Student: How does a nanobody grip a site where small, greasy side chains on a helix sit between acidic and basic ones? It has to cover the hydrocarbon without stranding a charge away from water. The target is a cyclic-phosphate processing Receiver domain-containing protein from Micrococcales.

Its sequence is: MVLVDDTRDFKDGRPAVTARTSAEAVALLQRLDRTTIDELWLDYDLGFGDTAQPVVDHLVAAAAYGTPQEVGTIRVHSSNIRHGQRICAELVAAGYPARRSYGAGLFVRARWSPA

The starting nanobody is: EVQLLESGGGEVQPGGSLRLSCAASGFTLSSFIMSWYRQAPGKQREWVSTIYINGATYYAESVKGRFTISRDNAKNTLYLQMSSLRAEDTAVYYCAALDVGPPPPNFKYYWGQGTLVTVKP

Predicted starting complex, target first:
């Protein structure tokens, strides 16, 4: 399980590899190339002008090249309704099993926050 | 020891161009994820662009189409080619190296000292 969220972790303590920036997220996905990811959770806004758009663009490019990231489901978790809906649609159009998630109660703020 | 040294900042007119350089020492630049960030006076630092180990590049929406990130592995140097510069591009520009680390990932950032870009009104 991979979580892309700048300030939060799963409340129930489920094991997840967390990326706090788009750079961390894409780096992690590149390391996990040829590895099946069961769930990928994406927040859109990552603070300081950063967003999940580079993550989405990476996934779409990989699928267009014929080497999609192997992922069981993609959960777009964001309070940004318009961008959340848009990136979910982009991922579905590229062939990924993406859907919106509105469960804000699944998360807590991380004890340590960078910047 | 990892070190990053930015250069190429200066004053430029609106619509002008500059190329920033970031010389890396103590590591092989192509083995790290390299980014540019900037910080305008009185504002928080913001992400500008990233080049990944595999060569893929990404840009903040505010600079897409105007800025190009690149690297020269023989010179161990990262570049930011800036064109069509605007007043809002005035900032101190920082290069950063991201080390993913061994599993489980332990993300570590290395920062340069910054180089000032001023776009004159």
């Amino acid at each position: 399980m991979v979580l892309v969220d700048d300030t939060r972790d799963f409340k129930d303590g489920r094991p997840a590899v967390t990326a706090r920036t788009s750079a961390e997220a894409v780096a992690l996905l590149q390391r996990l190339d040829r590895t099946t990811i069961d769930e990928l959770w994406l927040d859109y806004d990552l603070g300081f002008g950063d967003t999940a758009q580079p993550v989405v663009d990476h996934l779409v490019a990989a699928a267009a090249y014929g080497t999609p990231q192997e992922v069981g489901t993609i959960r777009v978790h964001s309070s940004n309704i318009r961008h959340g809906q848009r990136i979910c649609a982009e991922l579905v159009a590229a062939g990924y099993p993406a859907r919106r998630s509105y469960g804000a109660g699944l998360f807590v703020r991380a004890r340590w926050s960078p910047a | 020891e990892v070190q990053l040294l930015e250069s190429g900042g200066g004053e430029v007119q609106p619509g002008g161009s500059l190329r920033l350089s970031c010389a890396a020492s103590g590591f092989t630049l192509s083995s790290f994820i390299m980014s540019w960030y900037r910080q305008a006076p009185g504002k928080q630092r913001e992400w500008v662009s990233t080049i990944y180990i595999n060569g893929a590049t990404y840009y903040a929406e505010s600079v897409k189409g105007r800025f190009t990130i690149s690297r020269d592995n023989a010179k161990n140097t990262l570049y930011l080619q800036m064109s069509s510069l605007r007043a809002e591009d005035t900032a101190v520009y920082y290069c950063a190296a991201l080390d993913v680390g061994p599993p489980p990932p332990n993300f570590k950032y290395y920062w340069g000292q910054g180089t000032l870009v001023t776009v004159k009104p």

Tutor: Every structure and binding outcome here is computed rather than measured. Numbering is sequential along each chain, not by an antibody scheme. All swaps are in the binder, and each step is compared with the reference, the best design so far, which changes only when beaten.

Student: Binder Tyr109 in CDR3 hydrogen-bonds to target Thr21 and Glu24 and leans on the latter. If p.Tyr109Gln were the only difference, would binding remain the same?

Tutor: No, it is predicted to decrease, and no reliable pose emerges. Glutamine can hydrogen-bond, but probably lacks the ring's reach and packing surface.

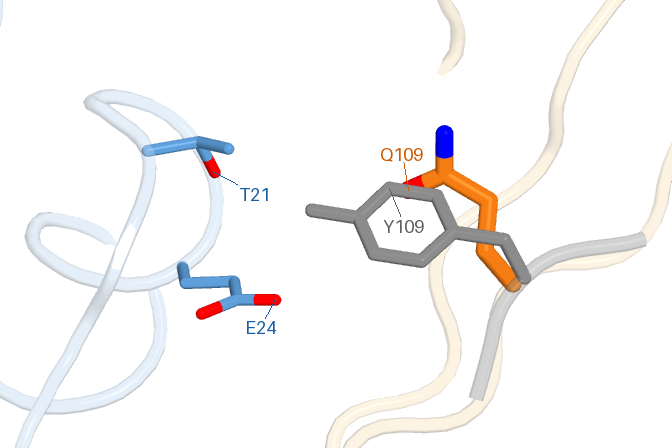
The p.Tyr109Gln swap, with the old side chain gray, the new one orange, and target Thr21 and Glu24 blue. These views use one predicted model apiece and draw its polar contacts as dashes; only those that persist from model to model count as bonds in the text.

Student: Binder Pro102 only grazes target Arg31. Would p.Pro102Arg lose grip?

Tutor: Yes, its predicted grip loosens greatly, with no dependable placement. Lost loop stiffness or repulsion between the arginines could be responsible.

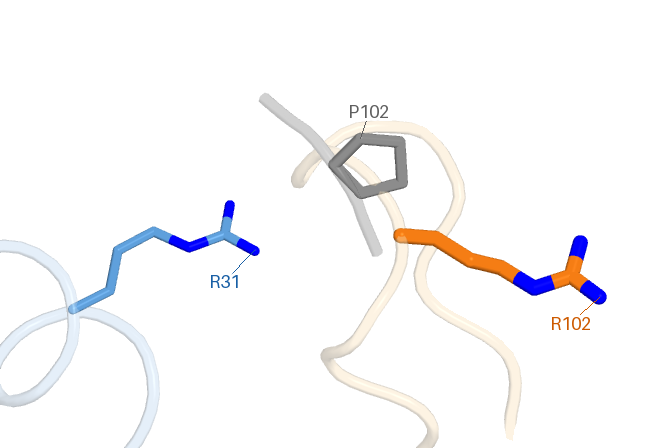
The p.Pro102Arg swap overlaid on the earlier pose, by target Arg31.

Student: Binder Val100 rests against target Arg31. Could p.Val100Trp give a tighter hold?

Tutor: Yes, the modelled hold is tighter, making this the reference. Tryptophan spans target Ala27, Leu28 and Arg31. That wider coverage apparently outweighs losing the hydrogen bond from binder Gly101's backbone to that arginine.

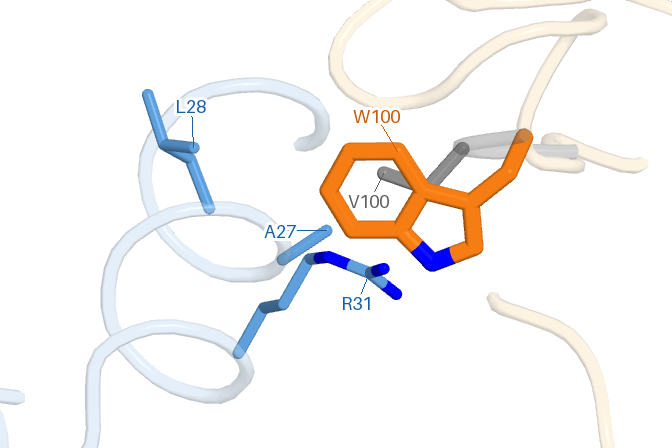
The p.Val100Trp swap with target Ala27, Leu28 and Arg31.

Student: Binder Tyr52 touches target Ala23 and Val26, binder Tyr58 touches target Pro54 and Asp57, and binder Leu98 touches target Ala23 and Glu24. Do p.Tyr52Leu, p.Tyr58Leu and p.Leu98Asn together strengthen or weaken the complex?

Tutor: They weaken it sharply in the prediction, leaving the pose uncertain. Three packing sites change at once, so none takes the blame alone.

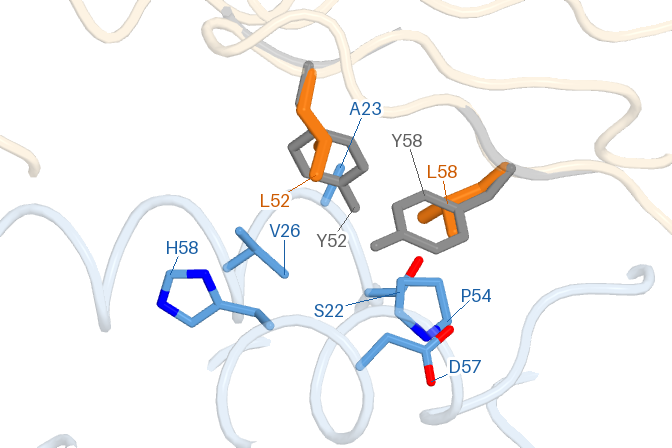
The p.Tyr52Leu and p.Tyr58Leu swaps overlaid on the earlier pose, near target Ala23, Val26, Pro54 and Asp57.

Student: Binder Tyr58 meets target Pro54 and Asp57, while binder Phe107 lies against target Glu24. With p.Tyr58Ile and p.Phe107Tyr, would binding remain the same?

Tutor: No, computed binding drops steeply, without a trustworthy pose. Either the lost ring or the added hydroxyl might disturb packing.

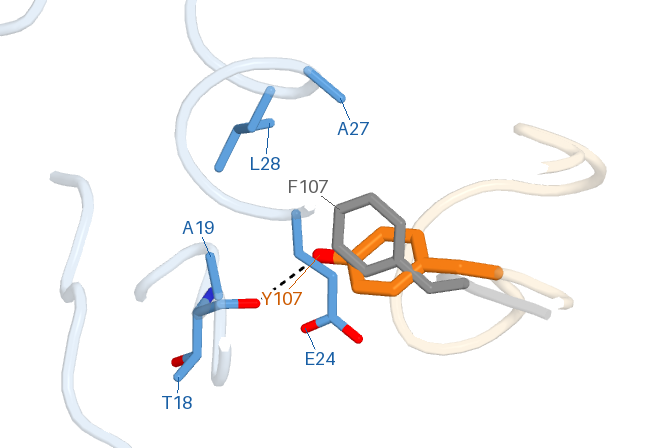
The p.Phe107Tyr swap with target Glu24, Ala27 and Leu28.

Student: Binder Trp100 covers target Ala27, Leu28 and Arg31, and binder Phe107 meets target Glu24. Would p.Trp100Val with p.Phe107Tyr lose grip?

Tutor: Yes, the expected grip is far looser and the pose unresolved. This undoes an earlier gain, though the tyrosine may contribute too.

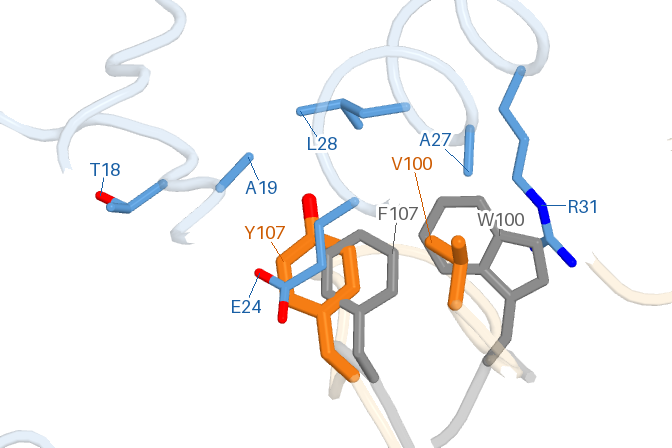
The p.Trp100Val and p.Phe107Tyr swaps with target Glu24, Ala27, Leu28 and Arg31.

Student: Binder Pro104 has no consistent partner, unlike Phe107 on target Glu24. Could p.Pro104Val with p.Phe107Arg tighten the hold?

Tutor: No, the predicted hold is much looser, with no convincing pose. Placing arginine near an acid guarantees nothing, although removing proline may also unsettle the loop.

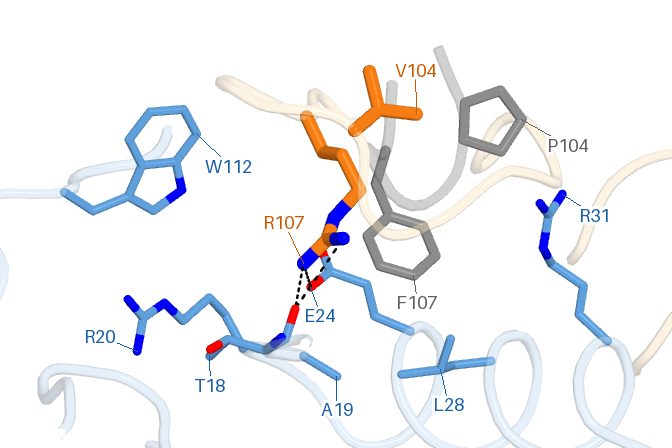
The p.Pro104Val and p.Phe107Arg swaps with target Arg20, Glu24, Leu28 and Arg31.

Student: Does p.Phe107Lys alone, replacing that ring on target Glu24, strengthen or weaken the complex?

Tutor: It greatly weakens the modelled complex, and placement is uncertain. The position probably needs a broad packing face more than an opposite charge.

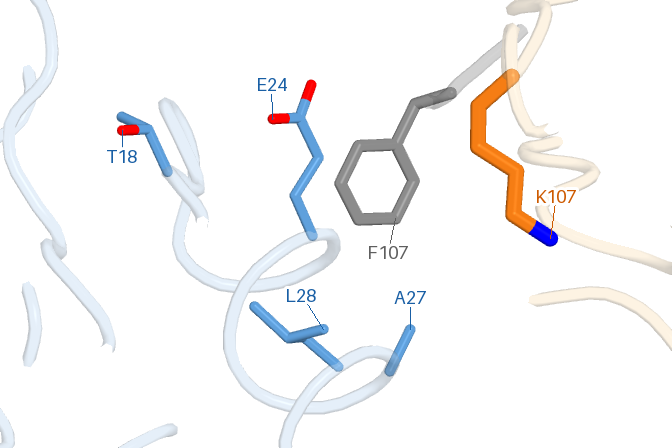
The p.Phe107Lys swap overlaid on the earlier pose, near target Glu24, Ala27 and Leu28.

Student: If p.Phe107Tyr were the only difference, at that same contact with target Glu24, would binding remain the same?

Tutor: No, predicted binding falls heavily, again without a reliable pose. One hydroxyl suffices, perhaps because it is buried without a partner. That could also account for both earlier pairs containing it.

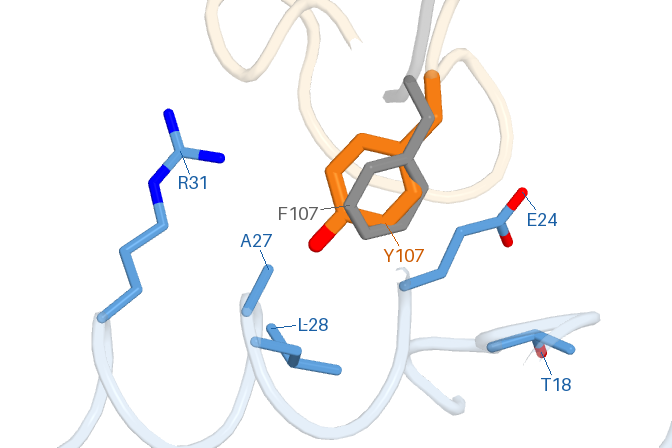
The p.Phe107Tyr swap with target Thr18, Glu24, Ala27, Leu28 and Arg31.

Student: Binder Tyr52 in CDR2 sits on target Ala23 and Val26. Would p.Tyr52Met lose grip?

Tutor: No, its computed grip tightens, and it becomes the reference. Methionine contacts target Val26 and Ala27, where a flexible, nonpolar chain plausibly fits the helix better.

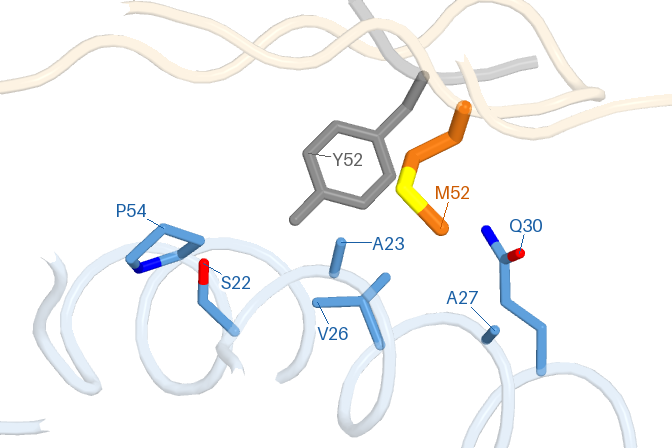
The p.Tyr52Met swap with target Ala23, Val26 and Ala27.

Student: Binder Tyr109 still hydrogen-bonds to target Thr21 and Glu24. Could p.Tyr109Arg give a tighter hold?

Tutor: No, a far looser one is predicted, with no settled pose. Like glutamine, arginine seems unable to reproduce tyrosine's bonding geometry.

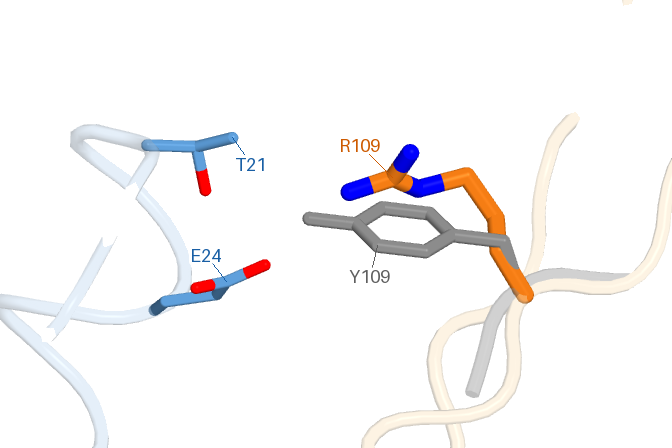
The p.Tyr109Arg swap overlaid on the earlier pose, by target Thr21 and Glu24.

Student: Binder Thr50 brushes target Ala23, binder Tyr58 now contacts target Val26 and Pro54, and binder Pro105 meets target Val17. Do p.Thr50Tyr, p.Tyr58Phe and p.Pro105Ile strengthen or weaken the complex?

Tutor: They weaken the computed complex severely, leaving no credible pose. Crowding at position 50 is conceivable, but no swap is isolated.

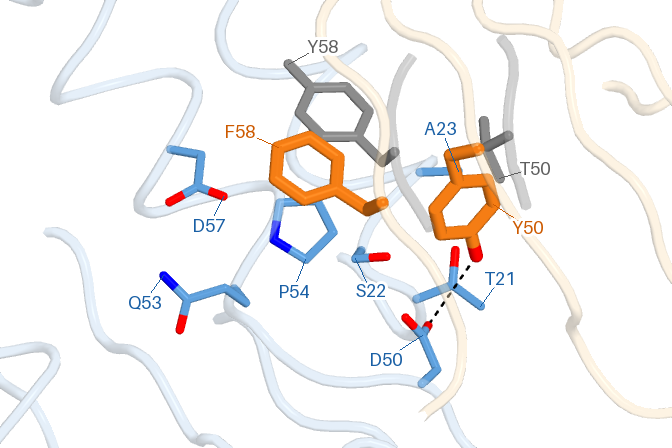
The p.Thr50Tyr and p.Tyr58Phe swaps with target Ala23, Asp50, Pro54 and Asp57.

Student: Binder Thr50 skims target Ala23, binder Trp100 covers target Ala27, Leu28 and Arg31, and binder Phe107 meets target Glu24. With p.Thr50Val, p.Trp100Arg and p.Phe107Met, would binding remain the same?

Tutor: No, expected binding decreases greatly, and the pose is unclear. Losing two rings and putting positive charge near target Arg31 may both matter.

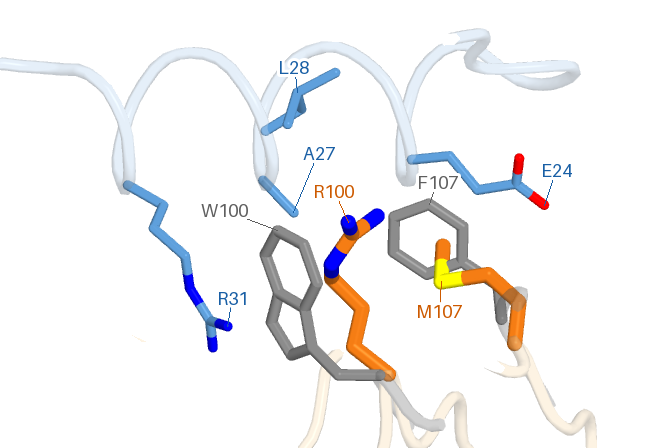
The p.Trp100Arg and p.Phe107Met swaps overlaid on the earlier pose, near target Glu24, Ala27, Leu28 and Arg31.

Student: Would p.Phe107Trp, enlarging the ring on target Glu24, lose grip?

Tutor: Yes, the modelled grip loosens greatly. The new ring reaches target Glu24 and Leu28, and binder Trp100 gains a backbone hydrogen bond to target Arg31. Binder Pro104 replaces Pro105 on target Val17, while binder Leu98 loses target Ala23. These contacts hardly explain so large a drop, though the two tryptophans may compete for space.

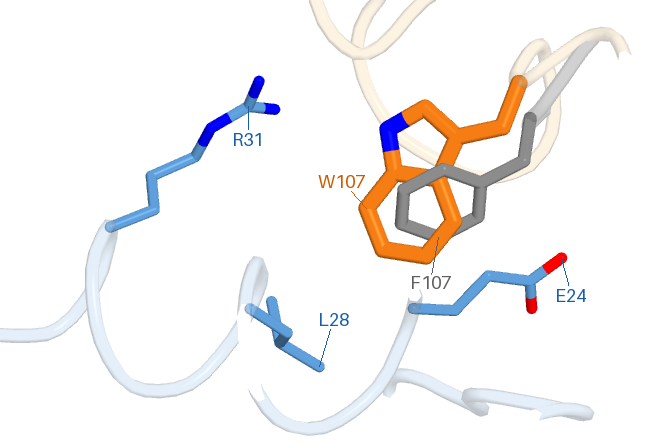
The p.Phe107Trp swap with target Glu24, Leu28 and Arg31.

Student: Binder Ile33 in CDR1 touches target Ala27, and binder Trp100 spans target Ala27, Leu28 and Arg31. Could p.Ile33Val with p.Trp100Glu tighten the hold?

Tutor: Yes, the predicted hold tightens, and both enter the reference. Val33 only skims target Ala23 and Ala27. Glu100 lies against target Ala27 and Arg31 and forms a salt bridge with the arginine, which also regains its bond to binder Gly101's backbone. Charge pairing plausibly helps, but the swaps cannot be credited separately.

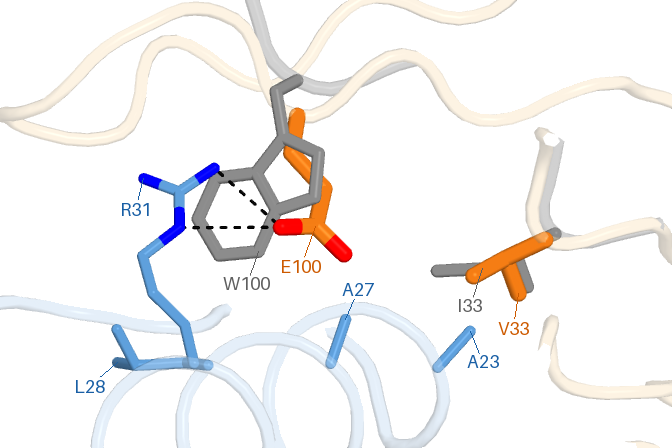
The p.Ile33Val and p.Trp100Glu swaps with target Ala23, Ala27, Leu28 and Arg31.

Student: So binder Glu100 and Gly101 engage target Arg31, while binder Phe107 stays on target Glu24. Do p.Glu100Val, p.Gly101Thr and p.Phe107Trp strengthen or weaken the complex?

Tutor: They strengthen the modelled complex, giving a new reference. Trp107 covers target Glu24, Ala27 and Leu28. The salt bridge goes, but the backbones of binder Val100 and Pro102 hydrogen-bond to target Arg31, which binder Thr101 just brushes. Binder Pro104 takes over target Val17 from Pro105. Perhaps a smaller residue at 100 makes room for Trp107, though positions 33 and 101 also differ from its earlier setting.

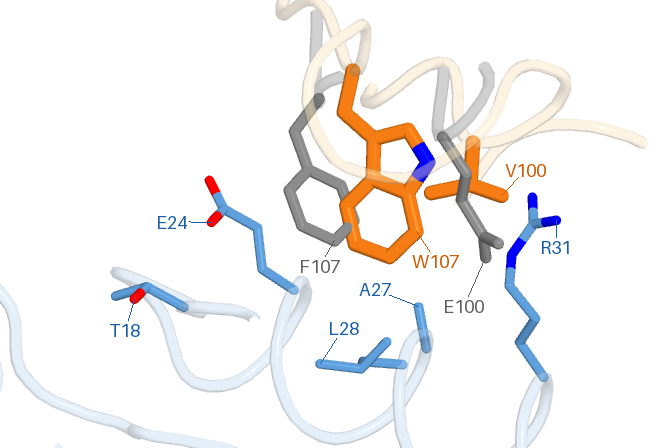
The p.Glu100Val and p.Phe107Trp swaps with target Glu24, Ala27, Leu28 and Arg31.

Student: If p.Trp107Val were the only difference, replacing the ring across target Glu24, Ala27 and Leu28, would binding remain the same?

Tutor: No, computed binding falls sharply. Valine keeps only target Glu24. Binder Val100 picks up target Ala27, but binder Pro102 loses its bond to target Arg31. The large ring likely both covers the helix and positions the loop.

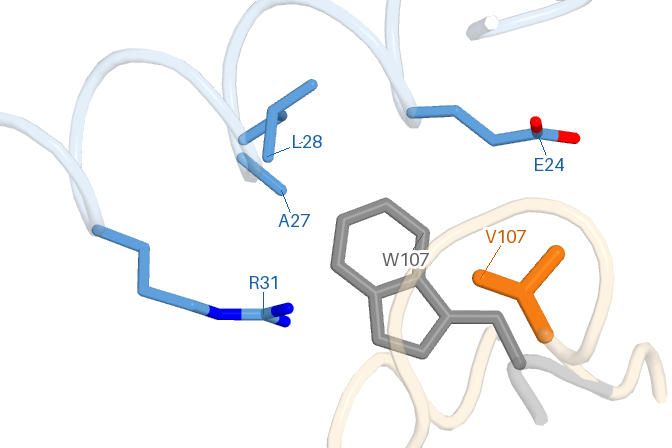
The p.Trp107Val swap with target Glu24, Ala27, Leu28 and Arg31.

Student: Binder Leu98 rests on target Ala23 and Glu24, and binder Thr101 grazes target Arg31. Would p.Leu98Lys with p.Thr101Asp lose grip?

Tutor: Yes, the predicted grip is much looser. The pose changes, with Lys98 hydrogen-bonding to the backbone of target Ala63 and Ala64, and Asp101 lacking a steady partner. Burying lysine at the original site may be too costly, though the aspartate could contribute.

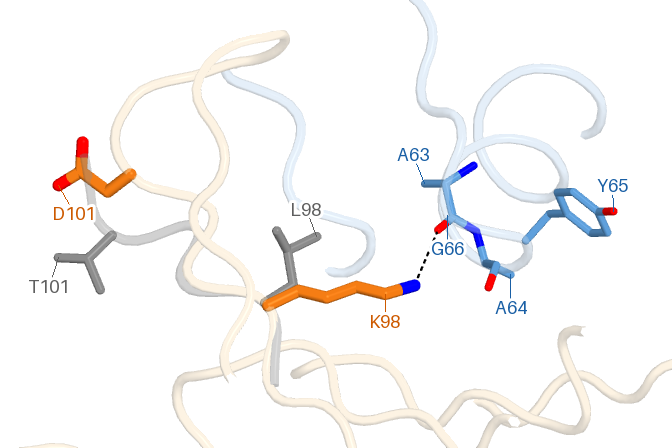
The p.Leu98Lys and p.Thr101Asp swaps, with the old binder overlaid on the new pose, near target Ala63 and Ala64.

Student: Binder Leu98 covers target Ala23 and Glu24, while binder Val100's backbone bonds to target Arg31. Could p.Leu98Ala with p.Val100Pro tighten the hold?

Tutor: No, the modelled hold is far looser. The binder sits differently, with Ala98 making no lasting contact and Pro100 touching target Gly95. Lost leucine packing or a constrained backbone might be responsible.

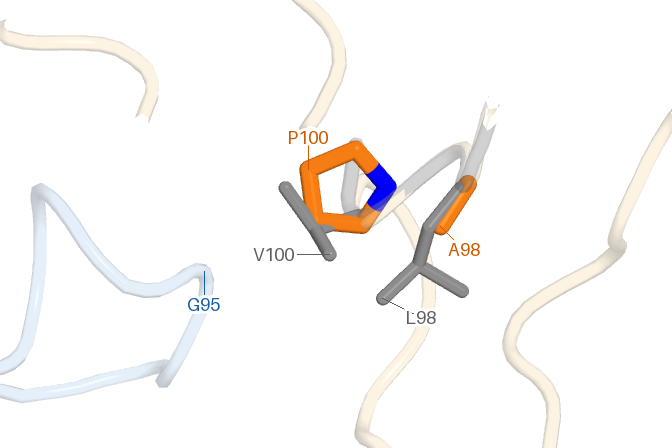
The p.Leu98Ala and p.Val100Pro swaps, with the old binder overlaid on the new pose, near target Gly95.

Student: Which design comes out best overall?

Tutor: The one carrying p.Ile33Val, p.Tyr52Met, p.Gly101Thr and p.Phe107Trp, with position 100 back at valine. It is predicted to bind far better than the start, with a confidently modelled interface.

Its sequence is: EVQLLESGGGEVQPGGSLRLSCAASGFTLSSFVMSWYRQAPGKQREWVSTIMINGATYYAESVKGRFTISRDNAKNTLYLQMSSLRAEDTAVYYCAALDVTPPPPNWKYYWGQGTLVTVKP

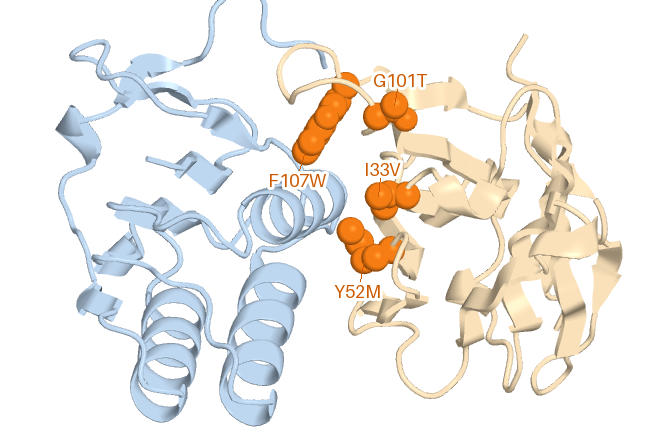
The whole final complex, with the target pale blue, the binder pale orange, and side chains differing from the start as orange spheres.

Student: What does this target want from a binder?

Tutor: The predictions favor nonpolar coverage of the helix, with hydrogen bonds at either end. Binder Met52 covers target Val26 and Ala27, binder Leu98 covers target Ala23 and Glu24, and binder Trp107 spans target Glu24, Ala27 and Leu28. Binder Tyr109 bonds to target Thr21 and Glu24, while the backbone at 100 and 102 holds target Arg31. Around these, binder Trp47 pairs backbones with target Phe48, binder Tyr58 meets target Pro54, and binder Pro104 meets target Val17.

Positions 100 and 107 seem best chosen together: phenylalanine at 107 alongside tryptophan or glutamate at 100, or tryptophan at 107 alongside valine. The predictions disfavor tryptophan at both, lysine, tyrosine or valine at 107, glutamine or arginine at 109, and arginine at 102. Replacing Tyr58 or Leu98 also looks risky, though that evidence comes only from combined swaps.